# Designing a minibinder against a Bacillales general stress protein

The surface covered here, on a general stress protein from Bacillales, runs from a set of strands across to neighbouring helices, with polar residues around its largely hydrophobic patches. The binder was a helical protein of 91 residues. Nothing was measured: all structures and binding effects were computational predictions.

Target sequence: MNGEEYQKTRETLKNIVESADTAMLVTTTLDGHIVSRPMQLQKVEFNGDLWFLTLKDTEKYYEIKHNDVVNVVIAEKSYASITGHAEIVDDLELKKKFWNKAYEDMFNMDYTDPRVTLIKIHAESAEYWDTGSTVKSAFNFVRKVVGNEEPGKPSNSTNQTLEL

Starting binder: DRDLVREIARLARQLARILDRINRDARSAASEFSRATRDFRRLVRRSARSGGISFSVRELRRMLSQVVFLLQMGDPREARRKLRRLRRRLR

Backbone model:
């Protein structure tokens, strides 16, 4: 894949992610079963990270703490399957940023409730299917490794490195 | 009133379909969930503008809001429990 193709592929995936309201978060249970549920995808610029607002002490929360390998499925106008690693992020300013004020009166809680937390997905690879196309495209995220050039190079011998 | 009760019932049926399909058809579930959240935002806005709504309609709206919130937070088991309660109240 040449550098121009790589940039077009990355831009297409970015548009699919940033257009989506909802994704299926796919996790592994403690006894090894694959499960999923719809979740509200947070609307931020896609730079290789996906964000969800959620609650602590739920099945998905403990599943991620036990096994952080996850998949995210977008299935709206276009489709994407994004694999990566989940991280629980407990930053108050980010929780405030992502909080939907429309629910405060209805639930008598806000982003400061200690049960509120964030899931950050560090995307590592993706496949997507654009609307009106039968051709799927695969896309691998390669993180820059400080002081080491080899892990970041594409298999086609280009010097281009995808920064996440 | 009657329009709000009909909209609450429609969204409850839509959410029930999402819950029935959540592990069987991820594409359909995600698409239906996106539509349900947009409809919920519209319903909340309409409810806020209708200041004279009855207590029973206000309570049904609150119950629907709890279901949608729990689904948005990825808690379908608790959302399913609250959805069953809402559907009983609509009968």
């Amino acid at each position: 894949m040449n550098g121009e193709e790589y940039q077009k592929t990355r831009e297409t995936l970015k548009n699919i992610v940033e257009s989506a309201d909802t994704a299926m978060l796919v996790t592994t249970t403690l006894d090894g079963h694959i499960v999923s549920r719809p979740m509200q995808l947070q609307k931020v610029e896609f730079n290789g990270d996906l964000w969800f607002l959620t609650l602590k002490d739920t099945e998905k929360y403990y599943e991620i703490k036990h096994n952080d390998v996850v998949n995210v499925v977008i299935a709206e106008k276009s489709y994407a399957s994004i694999t990566g690693h989940a991280e629980i992020v407990d930053d108050l300013e980010l929780k405030k940023k992502f909080w939907n004020k429309a629910y405060e009166d209805m639930f008598n809680m806000d982003y400061t409730d200690p049960r509120v937390t964030l899931i950050k997905i560090h995307a590592e690879s993706a496949e997507y299917w654009d609307t009106g196309s039968t051709v799927k495209s695969a896309f691998n995220f390669v993180r820059k490794v400080v002081g080491n050039e080899e892990p970041g190079k594409p298999s086609n011998s280009t010097n281009q490195t995808l920064e996440l | 009133d009657r329009d709000l009760v009909r909209e609450i019932a429609r969204l409850a049926r839509q959410l029930a379909r999402i819950l029935d399909r959540i592990n069987r058809d991820a594409r359909s579930a995600a698409s239906e969930f996106s539509r349900a959240t947009r409809d919920f935002r519209r319903l909340v806005r309409r409810s806020a503008r209708s200041g004279g709504i009855s207590f029973s309609v206000r309570e049904l709206r609150r119950m629907l809001s709890q279901v949608v919130f729990l689904l948005q937070m990825g808690d379908p088991r608790e959302a399913r429990r609250k959805l069953r309660r809402l559907r009983r109240r609509l009968r």

Each trial edited the binder and was compared with the incumbent, the best design up to that point.

## Helix 2 and its neighbours

Trial 1 was A26V/R27V, in helix 2. Ala26 had packed on the target's Met24, and Arg27 on its Ala75 and Tyr79. The predicted effect on binding was strongly positive, and both edits were carried forward. Binder Val26 kept Met24 and also reached the target's Ser36 and Val73, while Val27 retained only Tyr79. Fuller hydrophobic packing against the strands probably helped, though neither edit was tested alone.

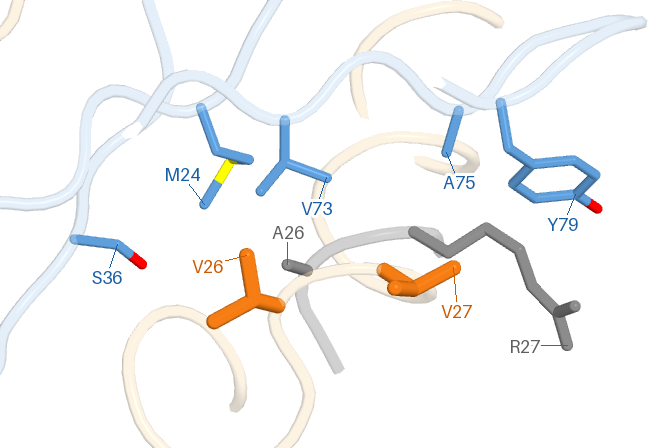
A26V/R27V near target Met24, Ser36, Val73, Ala75 and Tyr79, with old side chains gray, new ones orange and target residues blue. Each close-up shows one of several predicted models, with close polar atoms joined by dashes; some don't hold up in repeat predictions, and the text doesn't count them.

Trial 2, F40L, replaced a helix 2 residue with no steady target contact in the incumbent. It was a predicted loss for binding. Leucine made no steady contact either, so the interface offered no explanation.

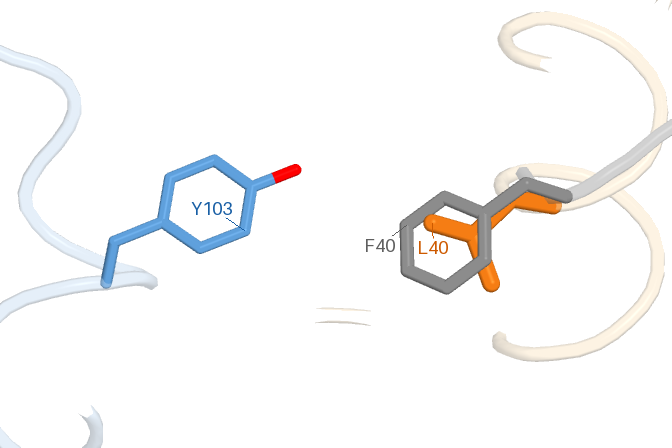
F40L with target Tyr103.

Trial 3 was F33G/F69I. Phe33, in helix 2, had rested on the target's Thr22 and Pro38, and Phe69, in helix 3, on its Tyr103 and Phe107. The pair greatly weakened predicted binding. Glycine only grazed Thr22, whereas isoleucine kept both aromatic partners and added the target's Met106. Lost packing and a more flexible helix at position 33 were plausible causes, but the edits were not separated.

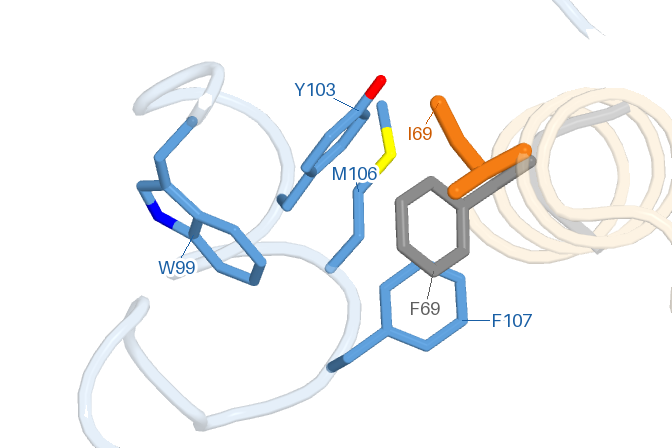
F69I with target Trp99, Tyr103, Met106 and Phe107.

Trial 4 was N23A/S34N. Asn23, in helix 1, had touched the target's Val35 and hydrogen-bonded to its Ser36 backbone; Ser34, in helix 2, had bonded to its Glu76. The computed effect was strongly negative, and the binder could not be placed reliably. Alanine cannot make the side-chain bond, and asparagine may have fitted poorly in place of serine; either could have mattered.

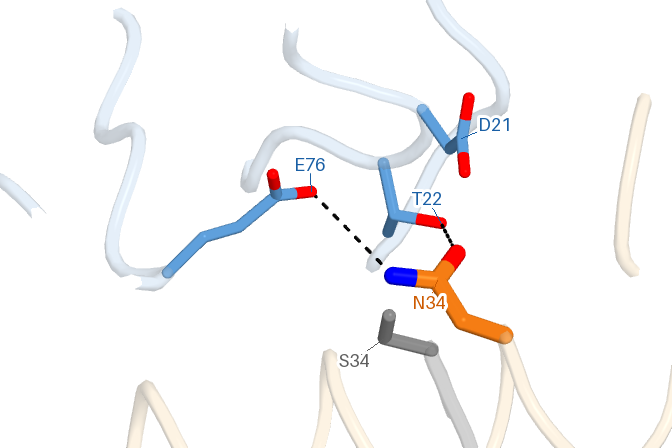
S34N with target Asp21, Thr22 and Glu76.

## Helix 3 and the following loop

Trial 5, F69Y, added a hydroxyl to the ring lying on the target's Tyr103 and Phe107. It was a large predicted loss for binding, with no dependable pose. This hydrophobic site may have offered the hydroxyl neither room nor a partner.

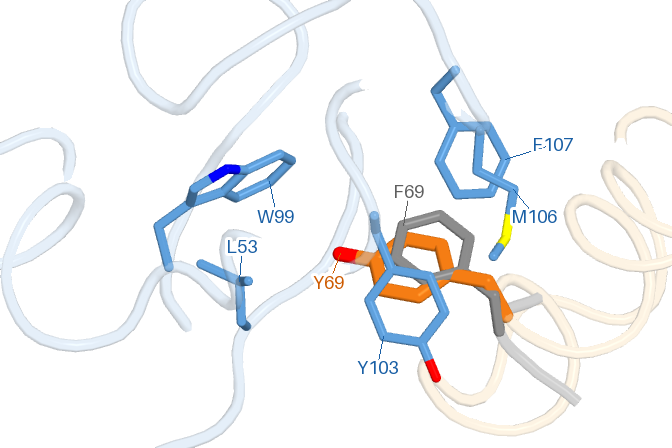
F69Y with target Leu53, Trp99, Tyr103, Met106 and Phe107.

Trial 6, G74Y, changed the loop residue whose backbone hydrogen-bonded to the target's Lys60. It sharply weakened modelled binding and left the binder's position uncertain. The turn probably needed glycine's small size or its access to unusual backbone angles.

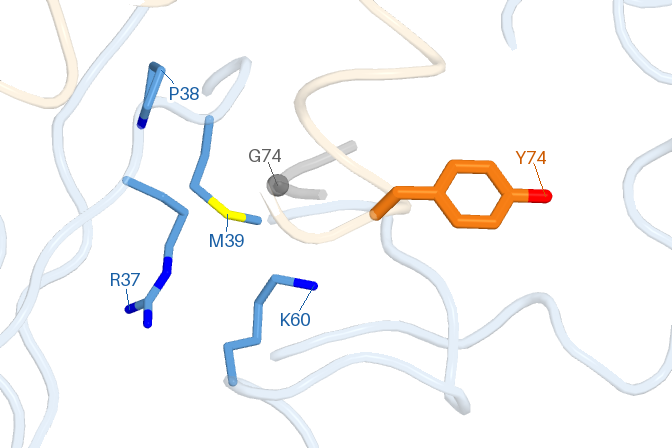
G74Y laid onto the earlier design's pose, with target Arg37, Pro38, Met39 and Lys60.

Trial 7 was F40I/D75P. Phe40 had no steady target partner, and Asp75, in the loop, lay against the target's Thr58. The predicted effect was strongly negative. Ile40 made no steady contact and Pro75 kept Thr58, but binder Ala29 lost target Met24, binder Leu71 lost target Pro38, and binder Gln72 lost its backbone bond to target Gln40. Proline may have distorted the loop, although the earlier result at position 40 also made isoleucine suspect.

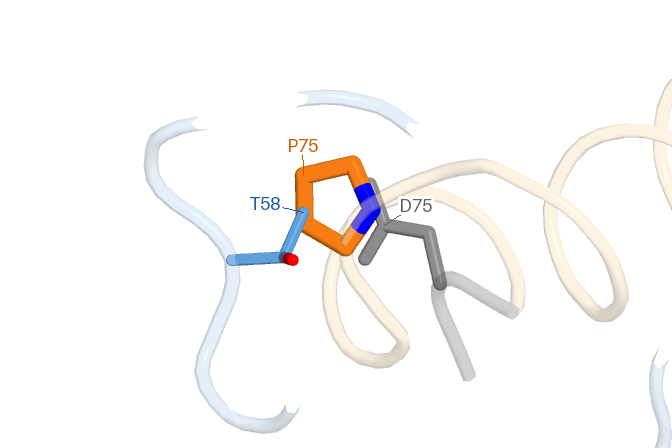
D75P with target Thr58.

## The patch around Met24 and Pro38

Trial 8, F33L, changed only the ring covering the target's Thr22 and Pro38. It was a large computed loss for binding. Leucine kept Pro38 but not Thr22, and binder Ile22 lost its contacts with the target's Met24 and Ser36. Hydrophobicity alone seemed insufficient; the broad ring may also have helped seat the neighbouring helix.

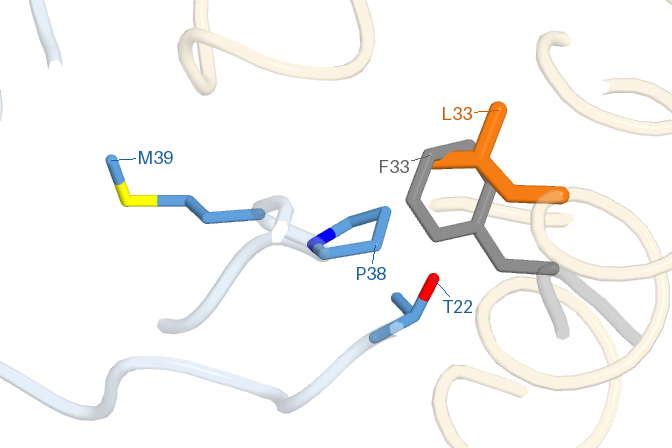
F33L with target Thr22, Pro38 and Met39.

Trial 9, V26I, lengthened the side chain touching the target's Met24, Ser36 and Val73. It had no clear effect on predicted binding and was not kept. Isoleucine additionally reached the target's own Val26, but binder Ile22 stopped packing on Ser36 and binder Arg62 lost a hydrogen bond to the target's Met106 backbone. These changes may have cancelled.

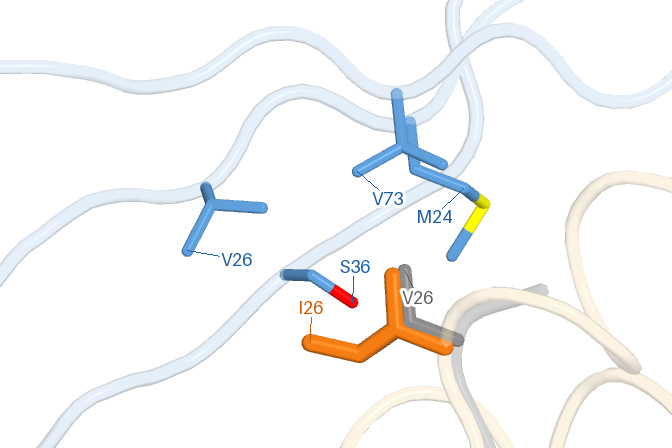
V26I with target Met24, Val26, Ser36 and Val73.

## The end of helix 3 and outlying positions

Trial 10 was M73L. Met73, ending helix 3, had packed on the target's Leu53, Thr54 and Leu55, with a backbone hydrogen bond to Thr54. The predicted effect was positive, and this design became the incumbent. Leucine kept that bond and both target leucines, and added the target's Tyr103 and Phe107. Binder Phe69 gained target Ala102 and Met106, although contacts loosened earlier in helix 3. The branched side chain probably fitted better between the target's strand and helix.

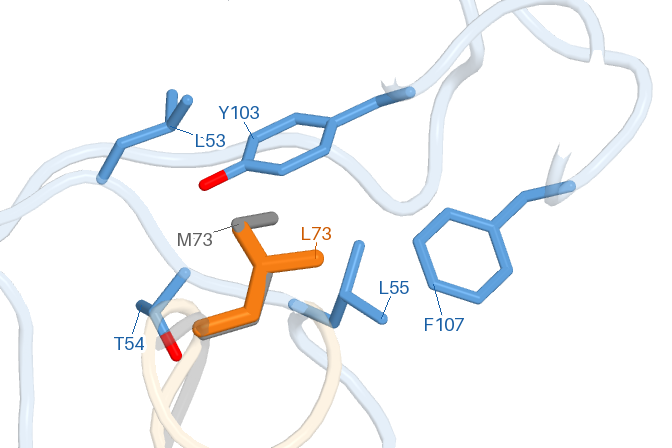
M73L with target Leu53, Thr54, Leu55, Tyr103 and Phe107.

Trial 11, R2S/L15A, changed two helix 1 residues without steady target contacts. It was a large predicted loss for binding, and no reliable pose emerged. The contacts did not explain this; the binder's own fold may have suffered.

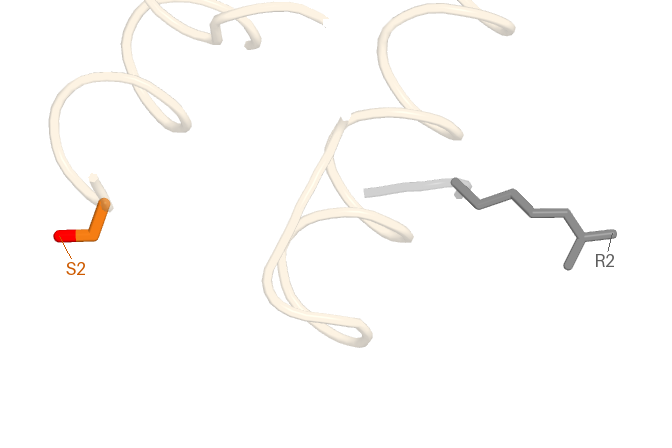
R2S laid onto the earlier design's pose, with no target residue close enough to be drawn.

Trial 12, S31R, replaced a helix 2 serine that just brushed the target's Ala75. It weakened computed binding, even though arginine packed on Ala75 and hydrogen-bonded to the target's Tyr79. Those contacts may not have repaid the cost of confining a long, charged side chain.

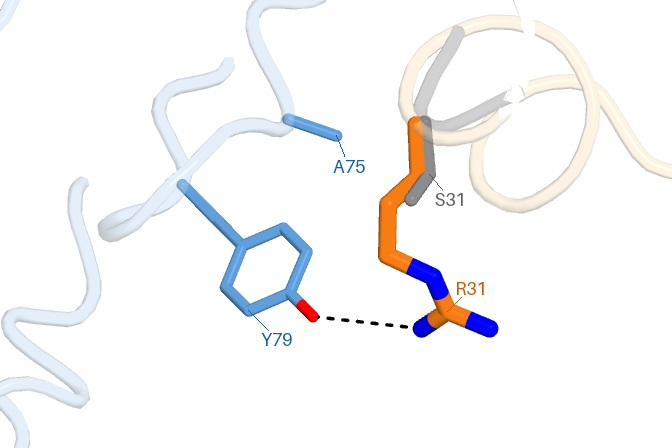
S31R with target Ala75 and Tyr79.

Trial 13 was F33H/R62E. Phe33 had covered the target's Thr22 and Pro38, and Arg62, in helix 3, had leaned on its Met106. The predicted effect was strongly negative, leaving the pose unresolved. A smaller, more polar ring fitted the pattern of losses at position 33, but the charge reversal could also have contributed.

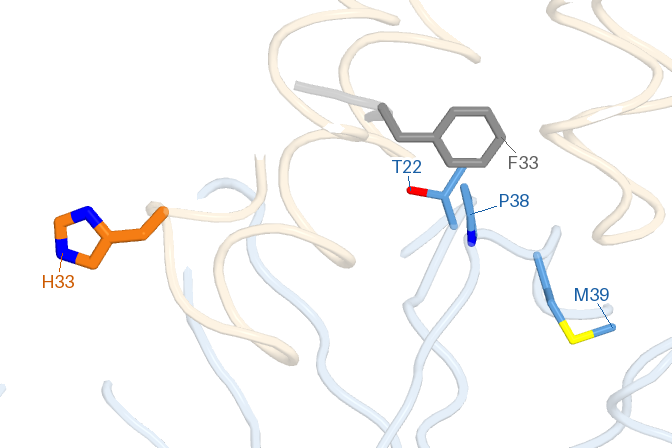
F33H laid onto the earlier design's pose, with target Thr22, Pro38 and Met39.

## Beside Met106, Phe107 and Arg37

Trial 14, Q66K, replaced a helix 3 glutamine resting on the target's Met106. It was predicted to be roughly binding-neutral and was not adopted. Lysine also reached the target's Phe107, apparently to little benefit.

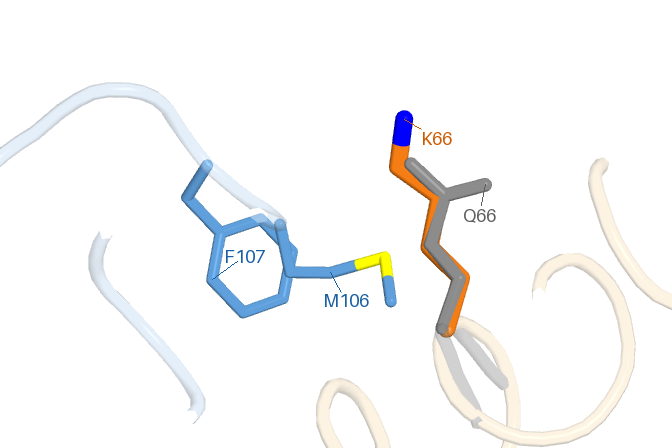
Q66K with target Met106 and Phe107.

Trial 15, P76Q, changed the proline that began helix 4 and packed on the target's Arg37. It greatly weakened predicted binding. Glutamine kept Arg37 and added a hydrogen bond to the target's Ser36 backbone, so lost contact was not the explanation. Proline's rigidity may have held the preceding loop in shape.

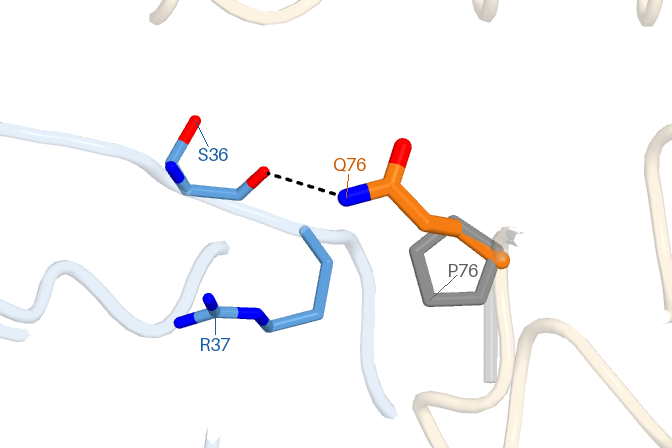
P76Q with target Ser36 and Arg37.

Trial 16, L70I, altered a helix 3 residue packed on the target's Phe107. The modelled effect was negative, although the contact remained. Isoleucine branches closer to the backbone, which may have suited the helix or its packing less well.

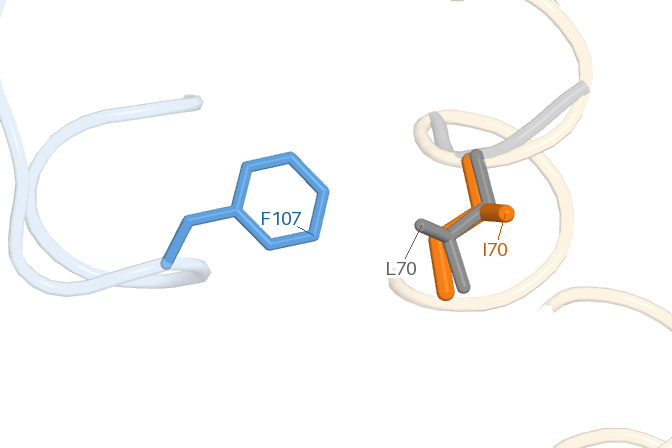
L70I with target Phe107.

Trial 17, Q66R, returned to the glutamine beside the target's Met106. It too was about binding-neutral in the prediction, and the incumbent stayed. Arginine kept Met106, and binder Arg62 gained a hydrogen bond to the target's Asp105 backbone, without evident advantage.

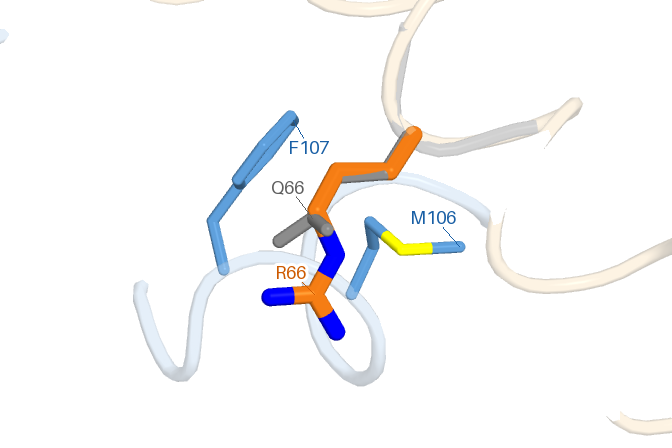
Q66R with target Met106 and Phe107.

Trial 18, Q66Y, set an aromatic ring where glutamine had touched the target's Met106. It had no appreciable effect on predicted binding and was not retained. Tyrosine touched both Met106 and Phe107 on the target. Such tolerance of different chemistries suggested a partly exposed position at the rim.

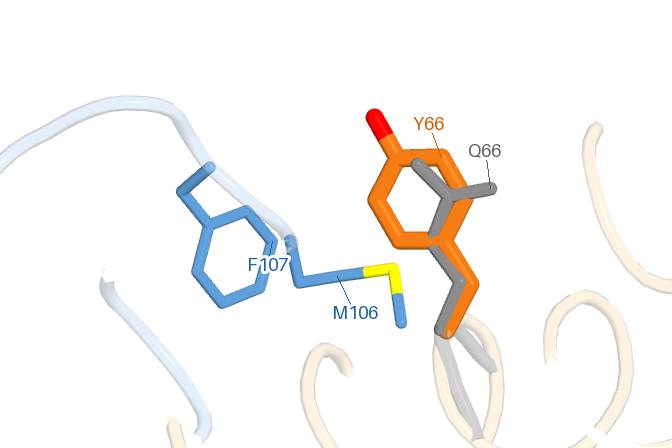
Q66Y with target Met106 and Phe107.

## What this target wants from a binder

The best design came from trial 10 and carried A26V/R27V/M73L. It had a confidently modelled interface and was predicted to bind far better than the start.

Final binder: DRDLVREIARLARQLARILDRINRDVVSAASEFSRATRDFRRLVRRSARSGGISFSVRELRRMLSQVVFLLQLGDPREARRKLRRLRRRLR

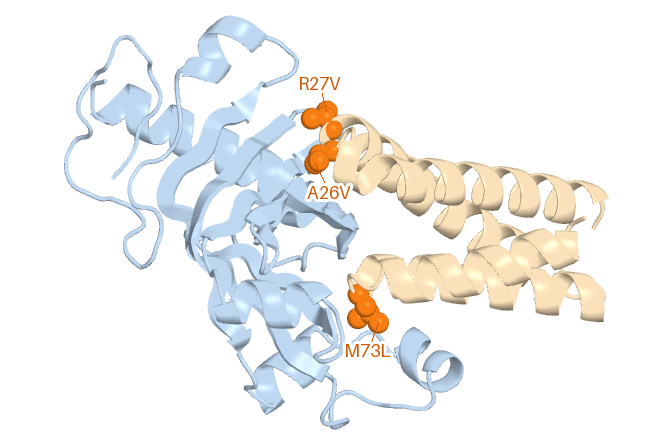
The whole final complex, with the target pale blue, the binder pale orange and side chains that differ from the start as orange spheres.

The predictions favored close hydrophobic fit in two regions. On the target's strands, they preferred valine or isoleucine at binder position 26 against Met24 and Val73, tested alongside Val27, and phenylalanine at 33 over Thr22 and Pro38. Against the target's Tyr103 and Phe107, they preferred phenylalanine at 69 and leucines at 70 and 73, the last also reaching Leu53 and Leu55.

Polar contacts surrounded these patches. Binder Asn23 and Ser34 bonded to target Ser36 and Glu76, and replacing them together was unfavorable. Binder Gln72 bonded to target Gln40 and Tyr103, while binder Arg41 and Arg77 formed salt bridges with target Asp21 and Glu59, though these three binder residues were never varied.

The predictions also favored keeping binder Gly74, Pro76 and Phe40, and left position 66 fairly free. They argued against a smaller residue at 33, a hydroxyl on the ring at 69, arginine at 31, and assuming that an extra contact means a better design or that residues away from the target are dispensable.